Substitutions in an antibody Fv against cofilin

The surface covered by this antibody fragment was a short stretch of helix and its neighbouring loops on cofilin, a small protein that severs actin filaments. The patch mixed hydrophobic, polar and positively charged side chains.

Cofilin sequence: MSSGVGVNVECLQAFEELKLRKKYKYIIFKMSDNLKEVVVEKTAETSTYPEFLENLPADEPRYAVYDFDYEKPGDGQRNKITFYSWTPDTSKIRQKMVYASSKDAIRRQLVGIAVEMQGTDLSEVDYDSVLEKASRFSTA

Starting Fv: VH: QVQLVQSGAEVKKPGASVKVSCKASGYTFTNFAIHWVRQAPGQGLEWMGYILFLTGEAKYNEKFKGKATMTSDTSASTAYMELSSLRSDDTAVYYCARQDEYGDYLAYWGQGTTVTVSS VL: DIVMTQSPSTLSASVGDRVTITCKASQSVGSYLAWYQQKPGKAPKLLISDATTLQSGVPSRFSGSGSGTEFTLTISSLQPDDFATYFCQQVDRTPWTFGQGTKLEIK

A model of the two together, with the target as the first chain:
């Protein structure tokens, strides 16, 4: 099933820091320039959700994880790690295909993802869209 | 070695349909799209759109929406393009093409399929 | 849609000549531009990608330059095999568009 794409060891290392140590608020991953592996592009220790979205390029694909905190009425504070497959419609076609075919390689390594988002524009990954999906399996 | 081999020439009457095939070999078929490009007699090249084999998703140049339908058969490593409600101005050579390894540049081309629509 | 305009539409030249074909985009396409050669009855052949990158197997007498809205294909010393039609294509955004072509004819 895999496209033969590798996953740079830094990807799992950064994800573990986010998941287990809460060191990072988000991680952005990209394909290496030679398209042979997924690499870490950026990490951030703190962020608001709008600041995170500003780091998703308008015309290039990315993968990302965000440590999503939210409040559900009657339930208090909740947290779910959210994975993003970001493929804007304006992306180069070769890039769209590489990211579509490589998603399983990176996603398989990220144990603990509770929410998975697919986005072609920012409205599909806005706070309310993630909140809606994060809340689906919690009754209030 | 990457090869794209298209089906043979077609002669059709107005109102008919035609389905052109493009069989790919020499690479991992699901890792690349197949693009379709049209060239009317004595004219330039027009990009029609692409199909992504991994998902079956097709994207069309708006000019050809409703005229062209792109499909694929992953098990046969074959892309298809069907043209419906043929008119005489659909007479053209239709090429399939694949991008190069790293970008969106059409590096590999089929030999072309001539579709002639005669009244 | 981005309109690609080539000039000249037809170019007559002799073997050994230096020839230049220009391609203008109606909006900036950065460096996302390709050049193709097409001979009668044949599929286009990719010559240059990314405005300046010569494809494998293409003779070094071909070169590309430019960025943004203006691009040039140059053949430094024309050979008999070079008489063909040349197209530019932008791949910056869909729909991808080609120039109308430049027919290079023997003088």
């Amino acid at each position: 099933m895999s496209s033969g794409v590798g996953v740079n060891v830094e990807c799992l290392q950064a994800f573990e820091e986010l998941k287990l140590r809460k060191k990072y608020k988000y991680i952005i991953f990209k394909m290496s320039d030679n398209l042979k592996e997924v690499v870490v592009e950026k990490t951030a220790e703190t962020s608001t959700y709008p600041e995170f979205l500003e780091n998703l390029p308008a015309d290039e694909p990315r993968y990302a994880v965000y440590d999503f905190d939210y409040e559900k009425p009657g339930d208090g504070q909740r947290n779910k790690i959210t994975f993003y497959s970001w493929t804007p419609d304006t992306s180069k076609i070769r890039q769209k295909m590489v990211y579509a075919s490589s998603k399983d390689a990176i996603r398989r390594q990220l144990v603990g993802i509770a929410v998975e988002m697919q986005g072609t524009d920012l409205s599909e990954v806005d706070y309310d869209s993630v909140l809606e999906k994060a809340s689906r399996f919690s009754t209030a | 070695q990457v090869q794209l081999v298209q089906s043979g020439a077609e002669v059709k009457k107005p109102g008919a349909s035609v389905k052109v095939s493009c069989k790919a070999s020499g690479y991992t078929f699901t890792n690349f799209a197949i693009h379709w490009v049209r060239q009317a007699p004595g004219q330039g090249l027009e990009w029609m759109g692409y199909i992504l084999f991994l998902t079956g998703e097709a994207k069309y140049n708006e000019k050809f929406k409703g005229k062209a339908t792109m499909t694929s058969d992953t098990s046969a490593s074959t892309a298809y393009m069907e043209l419906s409600s043929l008119r005489s101005d659909d007479t053209a050579v239709y090429y399939c093409a694949r991008q190069d390894e790293y970008g969106d540049y059409l590096a590999y081309w089929g030999q072309g399929t001539t579709v002639t629509v005669s009244s | 849609d981005i309109v690609m305009t080539q000039s000249p539409s037809t170019l007559s030249a002799s073997v050994g000549d230096r020839v230049t074909i220009t391609c203008k985009a109606s909006q900036s396409v950065g460096s996302y531009l390709a050049w193709y050669q097409q001979k009668p009855g044949k599929a286009p052949k990719l010559l240059i990608s990314d405005a300046t990158t010569l494809q494998s197997g293409v003779p070094s007498r071909f070169s590309g330059s430019g960025s943004g809205t203006e691009f040039t294909l140059t053949i430094s010393s024309l050979q008999p095999d070079d008489f063909a039609t040349y197209f530019c294509q932008q791949v910056d955004r869909t729909p991808w568009t080609f120039g109308q072509g430049t027919k290079l004819e023997i003088k």

All structures and binding effects were computed rather than measured. HC and LC denote the binder's heavy and light chains, each numbered sequentially. Every trial was built on and compared with the best design so far, called the baseline.

Trial 1 made the substitution HC Q99S in CDR-H3. The glutamine's contacts were unknown, because the starting Fv could not be placed reliably on cofilin. Against that baseline, the change was predicted to leave the Fv a far better binder. The serine only grazed cofilin R94, so the gain probably came from removing a side chain too large for the space. HC Q99S was carried forward.

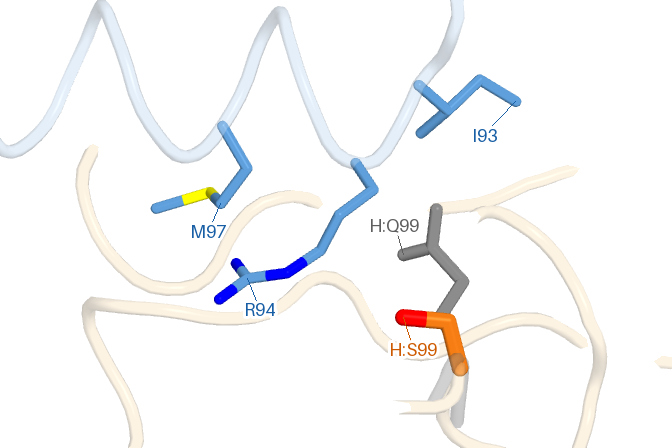
HC Q99S near cofilin I93, R94 and M97, with the old side chain in gray, the new one in orange and the target's residues in blue. In every panel, a dashed line is a polar contact in that particular model; a bond that most other predictions lack is treated as absent in the text.

Trial 2, HC G103Q, replaced a CDR-H3 glycine that lightly touched cofilin R94. The variant's predicted grip was far looser than before, and it was dropped. No dependable pose emerged. The loop may have needed glycine's small size or backbone freedom to approach the helix.

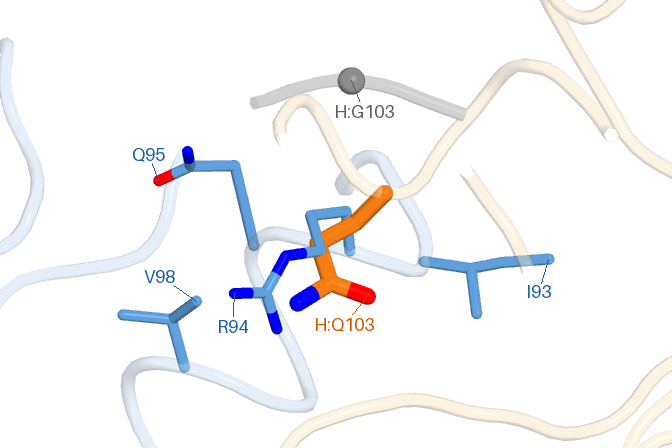
HC G103Q laid onto the baseline pose, with cofilin I93, R94, Q95 and V98.

Trial 3 combined HC Y50N in CDR-H2 with LC D92W in CDR-L3. The tyrosine had rested against cofilin I93, while the aspartate had made a salt bridge and a backbone hydrogen bond with cofilin K92. The computed call was far worse, and neither substitution was kept. The variant had no reliable placement. Losing the ring, losing the charge pair or adding a bulky indole could each have been responsible.

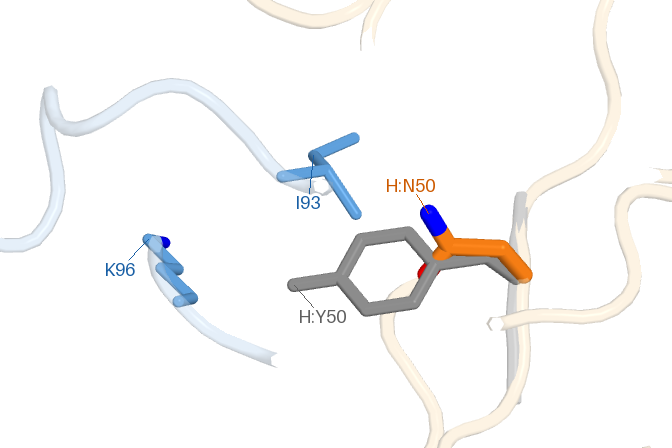
HC Y50N laid onto the baseline pose, with cofilin I93 and K96.

Trial 4, HC S99W, put tryptophan in place of the serine that grazed cofilin R94. Versus the baseline, this variant was predicted to be much the weaker binder, so serine stayed. As with glutamine here, the pose was uncertain, which suggested little room for a large residue.

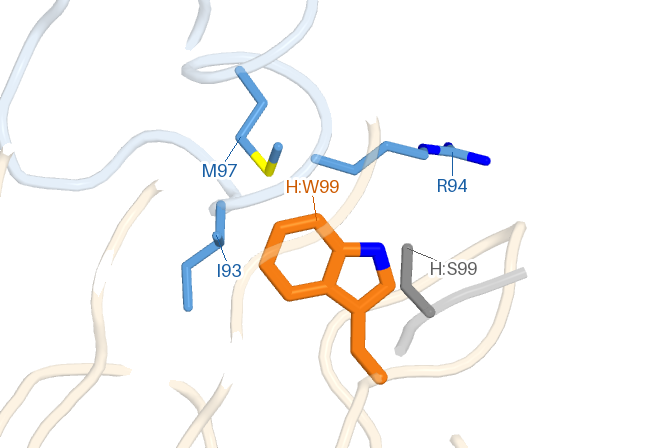
HC S99W with cofilin I93, R94 and M97.

Trial 5, HC Y102T, changed a CDR-H3 tyrosine that lay against the cofilin loop residues N34 and L35. With threonine present, the binder's hold was expected to loosen sharply, and the baseline stood. New contacts could not be assigned with confidence. Threonine, short and branched close to the backbone, probably could not reach the same surface.

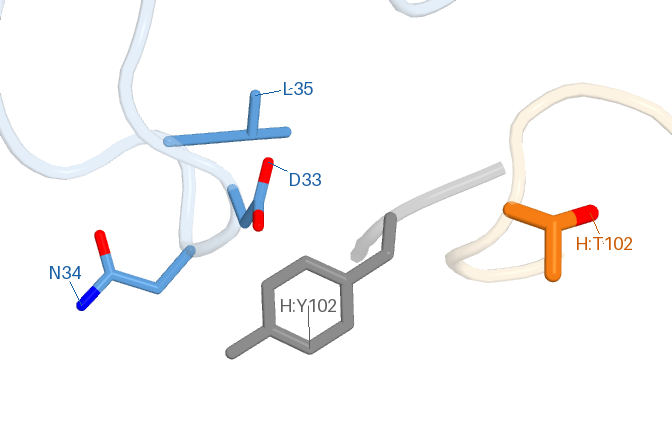
HC Y102T with cofilin D33, N34 and L35.

Trial 6, HC A33V, enlarged a CDR-H1 alanine that brushed cofilin I93 and M97. Against the baseline, it was predicted to leave the Fv a far poorer binder and was discarded. The complex had no trustworthy pose. Although valine was chemically suited to these hydrophobic neighbours, its two extra methyl groups may have crowded them.

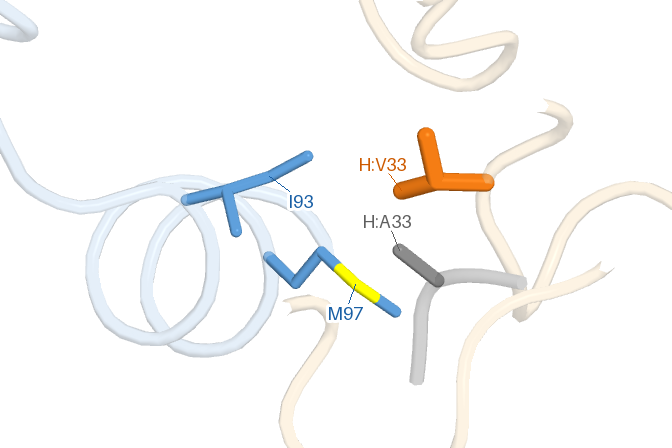
HC A33V with cofilin I93 and M97.

Trial 7 was HC D104W in CDR-H3. The aspartate had sat against cofilin K92 and I93 and formed hydrogen bonds to the backbone of cofilin I93 and R94. The variant's modelled grip was much looser than before, so aspartate was retained. No convincing pose remained. A carboxylate can accept hydrogen bonds from the exposed amides at the start of a helix, a role that the bulky tryptophan presumably could not fill.

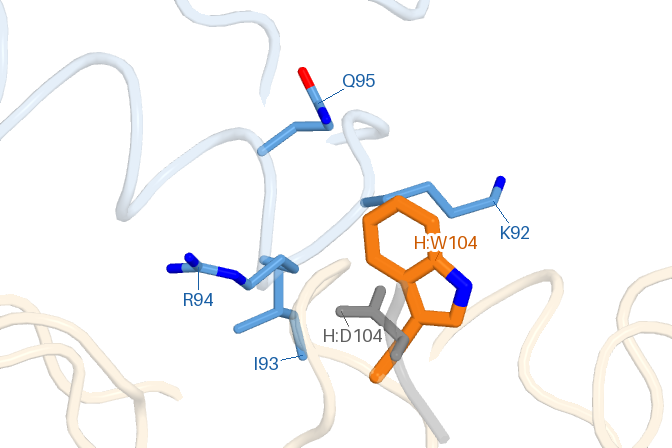
HC D104W laid onto the baseline pose, with cofilin K92, I93, R94 and Q95.

Trial 8, HC F32Y, added a hydroxyl to the CDR-H1 ring that leaned on cofilin R94. The computed call was no real difference, and the baseline kept phenylalanine. Tyrosine lay against the same arginine, suggesting that the ring did the work and the hydroxyl added little.

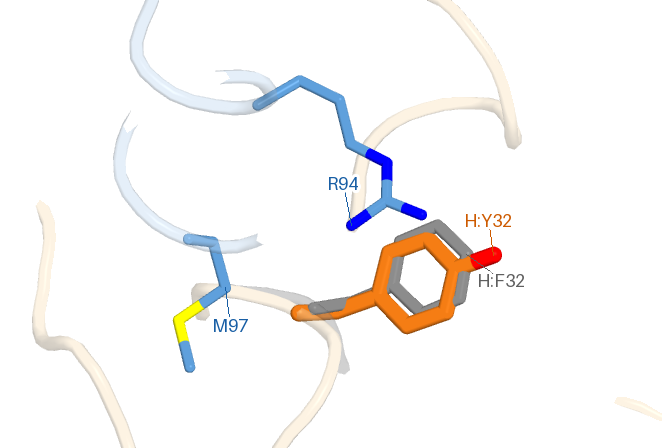
HC F32Y with cofilin R94 and M97.

Trial 9, HC F32V, exchanged that same ring beside cofilin R94 for a small branched side chain. Versus the baseline, the variant was predicted to be by far the weaker binder and was set aside. Valine just reached cofilin M97, and the pose shifted. HC N31 lost its backbone hydrogen bond to cofilin R94, and HC L54 came away from cofilin M97 and A100. In exchange, HC N31 met cofilin S101, HC Y102 met cofilin V98, and HC D104 formed a salt bridge with cofilin R94. These gains apparently could not replace the seating that the ring had provided.

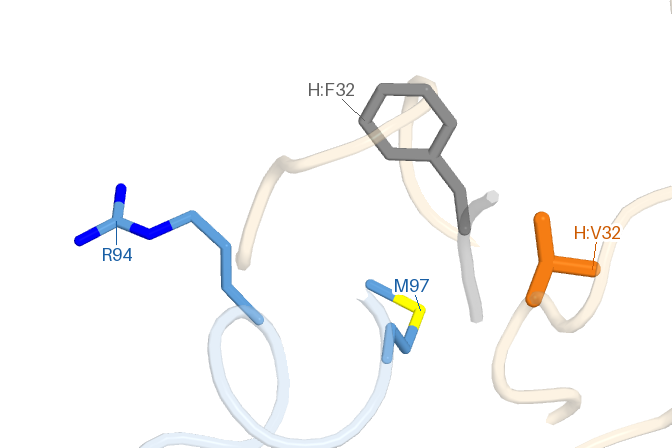
HC F32V with cofilin R94 and M97.

Trial 10 paired HC N31E in CDR-H1 with HC Y102L in CDR-H3. The asparagine had contacted cofilin S3 and made a backbone hydrogen bond to cofilin R94, while the tyrosine had covered cofilin N34 and L35. Provided both substitutions were present, the binder's hold was predicted to tighten, and the pair entered the baseline. Both new residues kept the old contacts, which therefore did not explain the gain. Glutamate may have suited the basic patch, and leucine probably had the reach that threonine lacked, but neither substitution was tested alone.

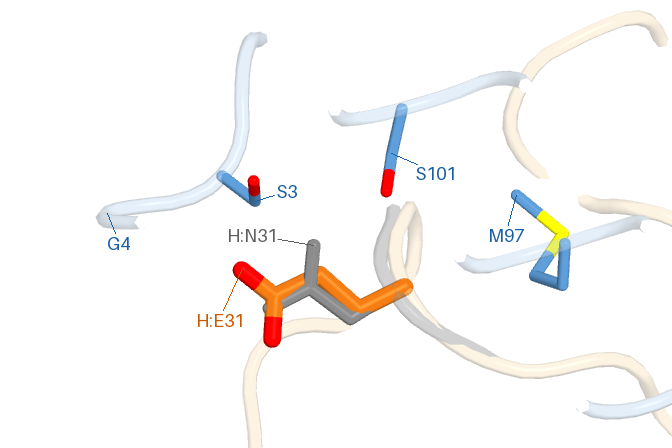
HC N31E with cofilin S3, G4, M97 and S101.

Trial 11, HC F53I, altered a CDR-H2 phenylalanine with no consistent target contact. Against the baseline, it was predicted to make the Fv a better binder, and it was carried forward. Isoleucine made glancing contact with cofilin M97, while HC E31 lost its packing against cofilin S3. These small changes did not account for the result, though a smaller side chain may have let the loop settle more comfortably.

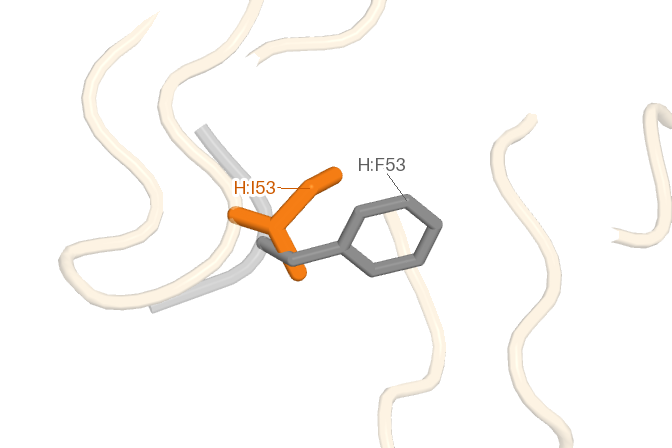
HC F53I, with no cofilin residue close enough to be drawn.

Trial 12 combined HC D104F with LC D92R. HC D104 had nestled against cofilin K92 and I93 and bonded to the backbone of cofilin I93 and R94. LC D92 had held cofilin K92 through a salt bridge and a backbone hydrogen bond. The variant's predicted grip was far looser than before, and both aspartates stayed. It could not be positioned reliably. Phenylalanine offered no substitute for the carboxylate's hydrogen bonds, and arginine would probably have repelled the lysine, but their shares of the loss could not be separated.

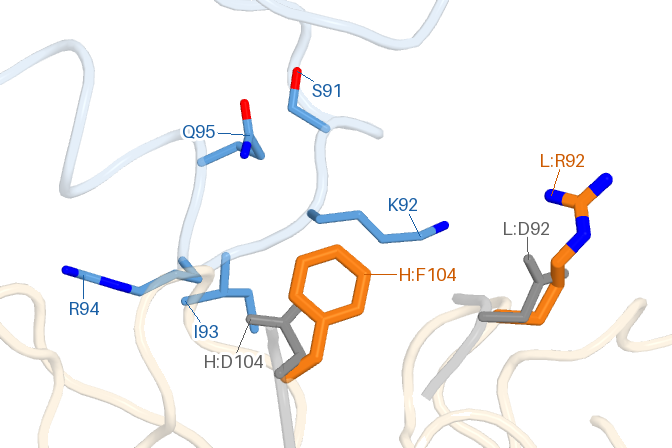
HC D104F and LC D92R laid onto the baseline pose, with cofilin S91, K92, I93, R94 and Q95.

Trial 13, HC S99D, introduced a negative charge where serine had skimmed cofilin R94. The computed call was much worse, leaving the baseline unchanged. Aspartate made only marginal contact with cofilin I93 and R94 and formed no salt bridge. Taken with glutamine and tryptophan, this pointed to a cramped site, where an unpaired charge may have carried a further cost.

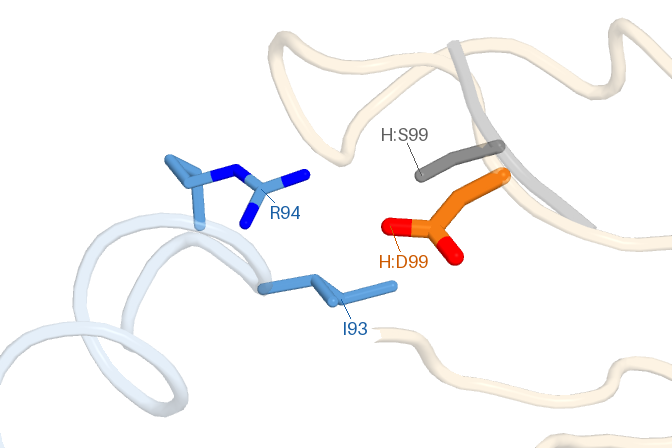
HC S99D with cofilin I93 and R94, the baseline binder laid onto the variant's pose.

Trial 14, HC F32E, replaced the ring resting on cofilin R94 with an acidic side chain. Versus the baseline, the variant was expected to be a much weaker binder and was not kept. Glutamate did form a salt bridge with cofilin R94 and pressed against cofilin M97. That arginine also gained a hydrogen bond with HC S99 and a backbone hydrogen bond with HC D100, but now lay close to the like charge of HC R98. Meanwhile HC E31 lost its backbone hydrogen bond to cofilin R94, HC L54 left cofilin M97, and HC L102 left cofilin N34. As with valine, removing the ring seemed to unsettle the wider interface.

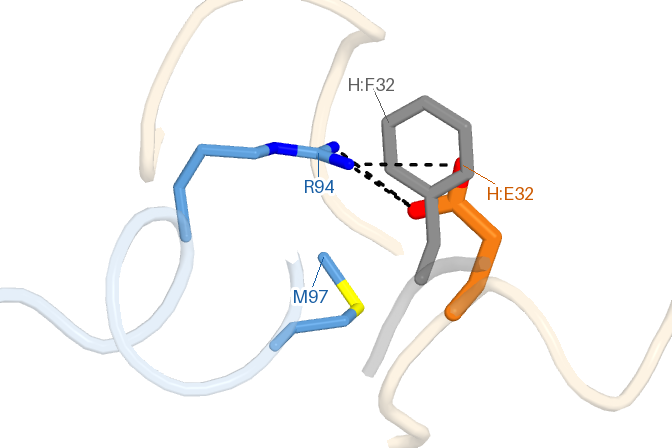
HC F32E with cofilin R94 and M97.

The best design overall came from trial 11 and carried HC N31E, F53I, Q99S and Y102L, with the LC unchanged. It had a confidently modelled interface and was predicted to bind far better than the start.

Final Fv: VH: QVQLVQSGAEVKKPGASVKVSCKASGYTFTEFAIHWVRQAPGQGLEWMGYILILTGEAKYNEKFKGKATMTSDTSASTAYMELSSLRSDDTAVYYCARSDELGDYLAYWGQGTTVTVSS VL: DIVMTQSPSTLSASVGDRVTITCKASQSVGSYLAWYQQKPGKAPKLLISDATTLQSGVPSRFSGSGSGTEFTLTISSLQPDDFATYFCQQVDRTPWTFGQGTKLEIK

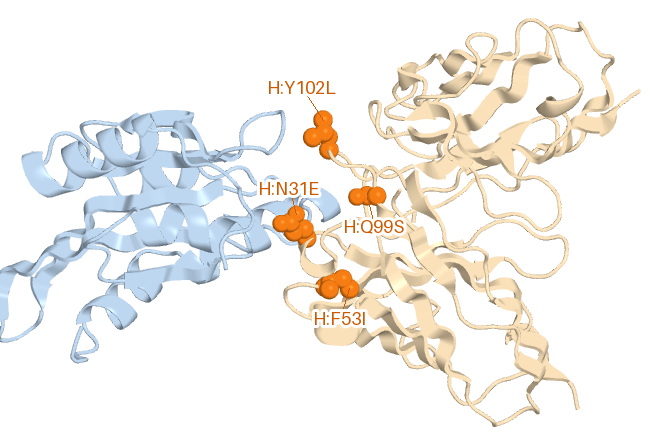
The whole final complex, with cofilin in pale blue, the binder in pale orange and the side chains that differ from the start as orange spheres.

The predictions favored a binder centred on cofilin K92, I93 and R94, at the start of the helix. Aspartate at HC 104 bonded to the backbone there, and aspartate at LC 92 paired with cofilin K92, which also lay against LC Y32. The rings of HC H35, HC Y50 and LC W96 surrounded cofilin I93, although none of them, nor LC D92, was changed alone. Cofilin R94 was best met by phenylalanine or tyrosine at HC 32, supported by backbone hydrogen bonds with HC E31 and E101. Farther out, HC L52 and L54 covered cofilin M97, and leucine or tyrosine at HC 102 reached cofilin N34 and L35. Isoleucine was preferred to phenylalanine at HC 53, and glutamate at HC 31 was favored together with leucine at HC 102.

The predictions also favored small residues where the binder only just met the target: alanine at HC 33, serine at HC 99 and glycine at HC 103. They went against enlarging those positions, putting threonine at HC 102, replacing the two aspartates with bulky residues, or giving up the HC 32 ring, even in return for a salt bridge.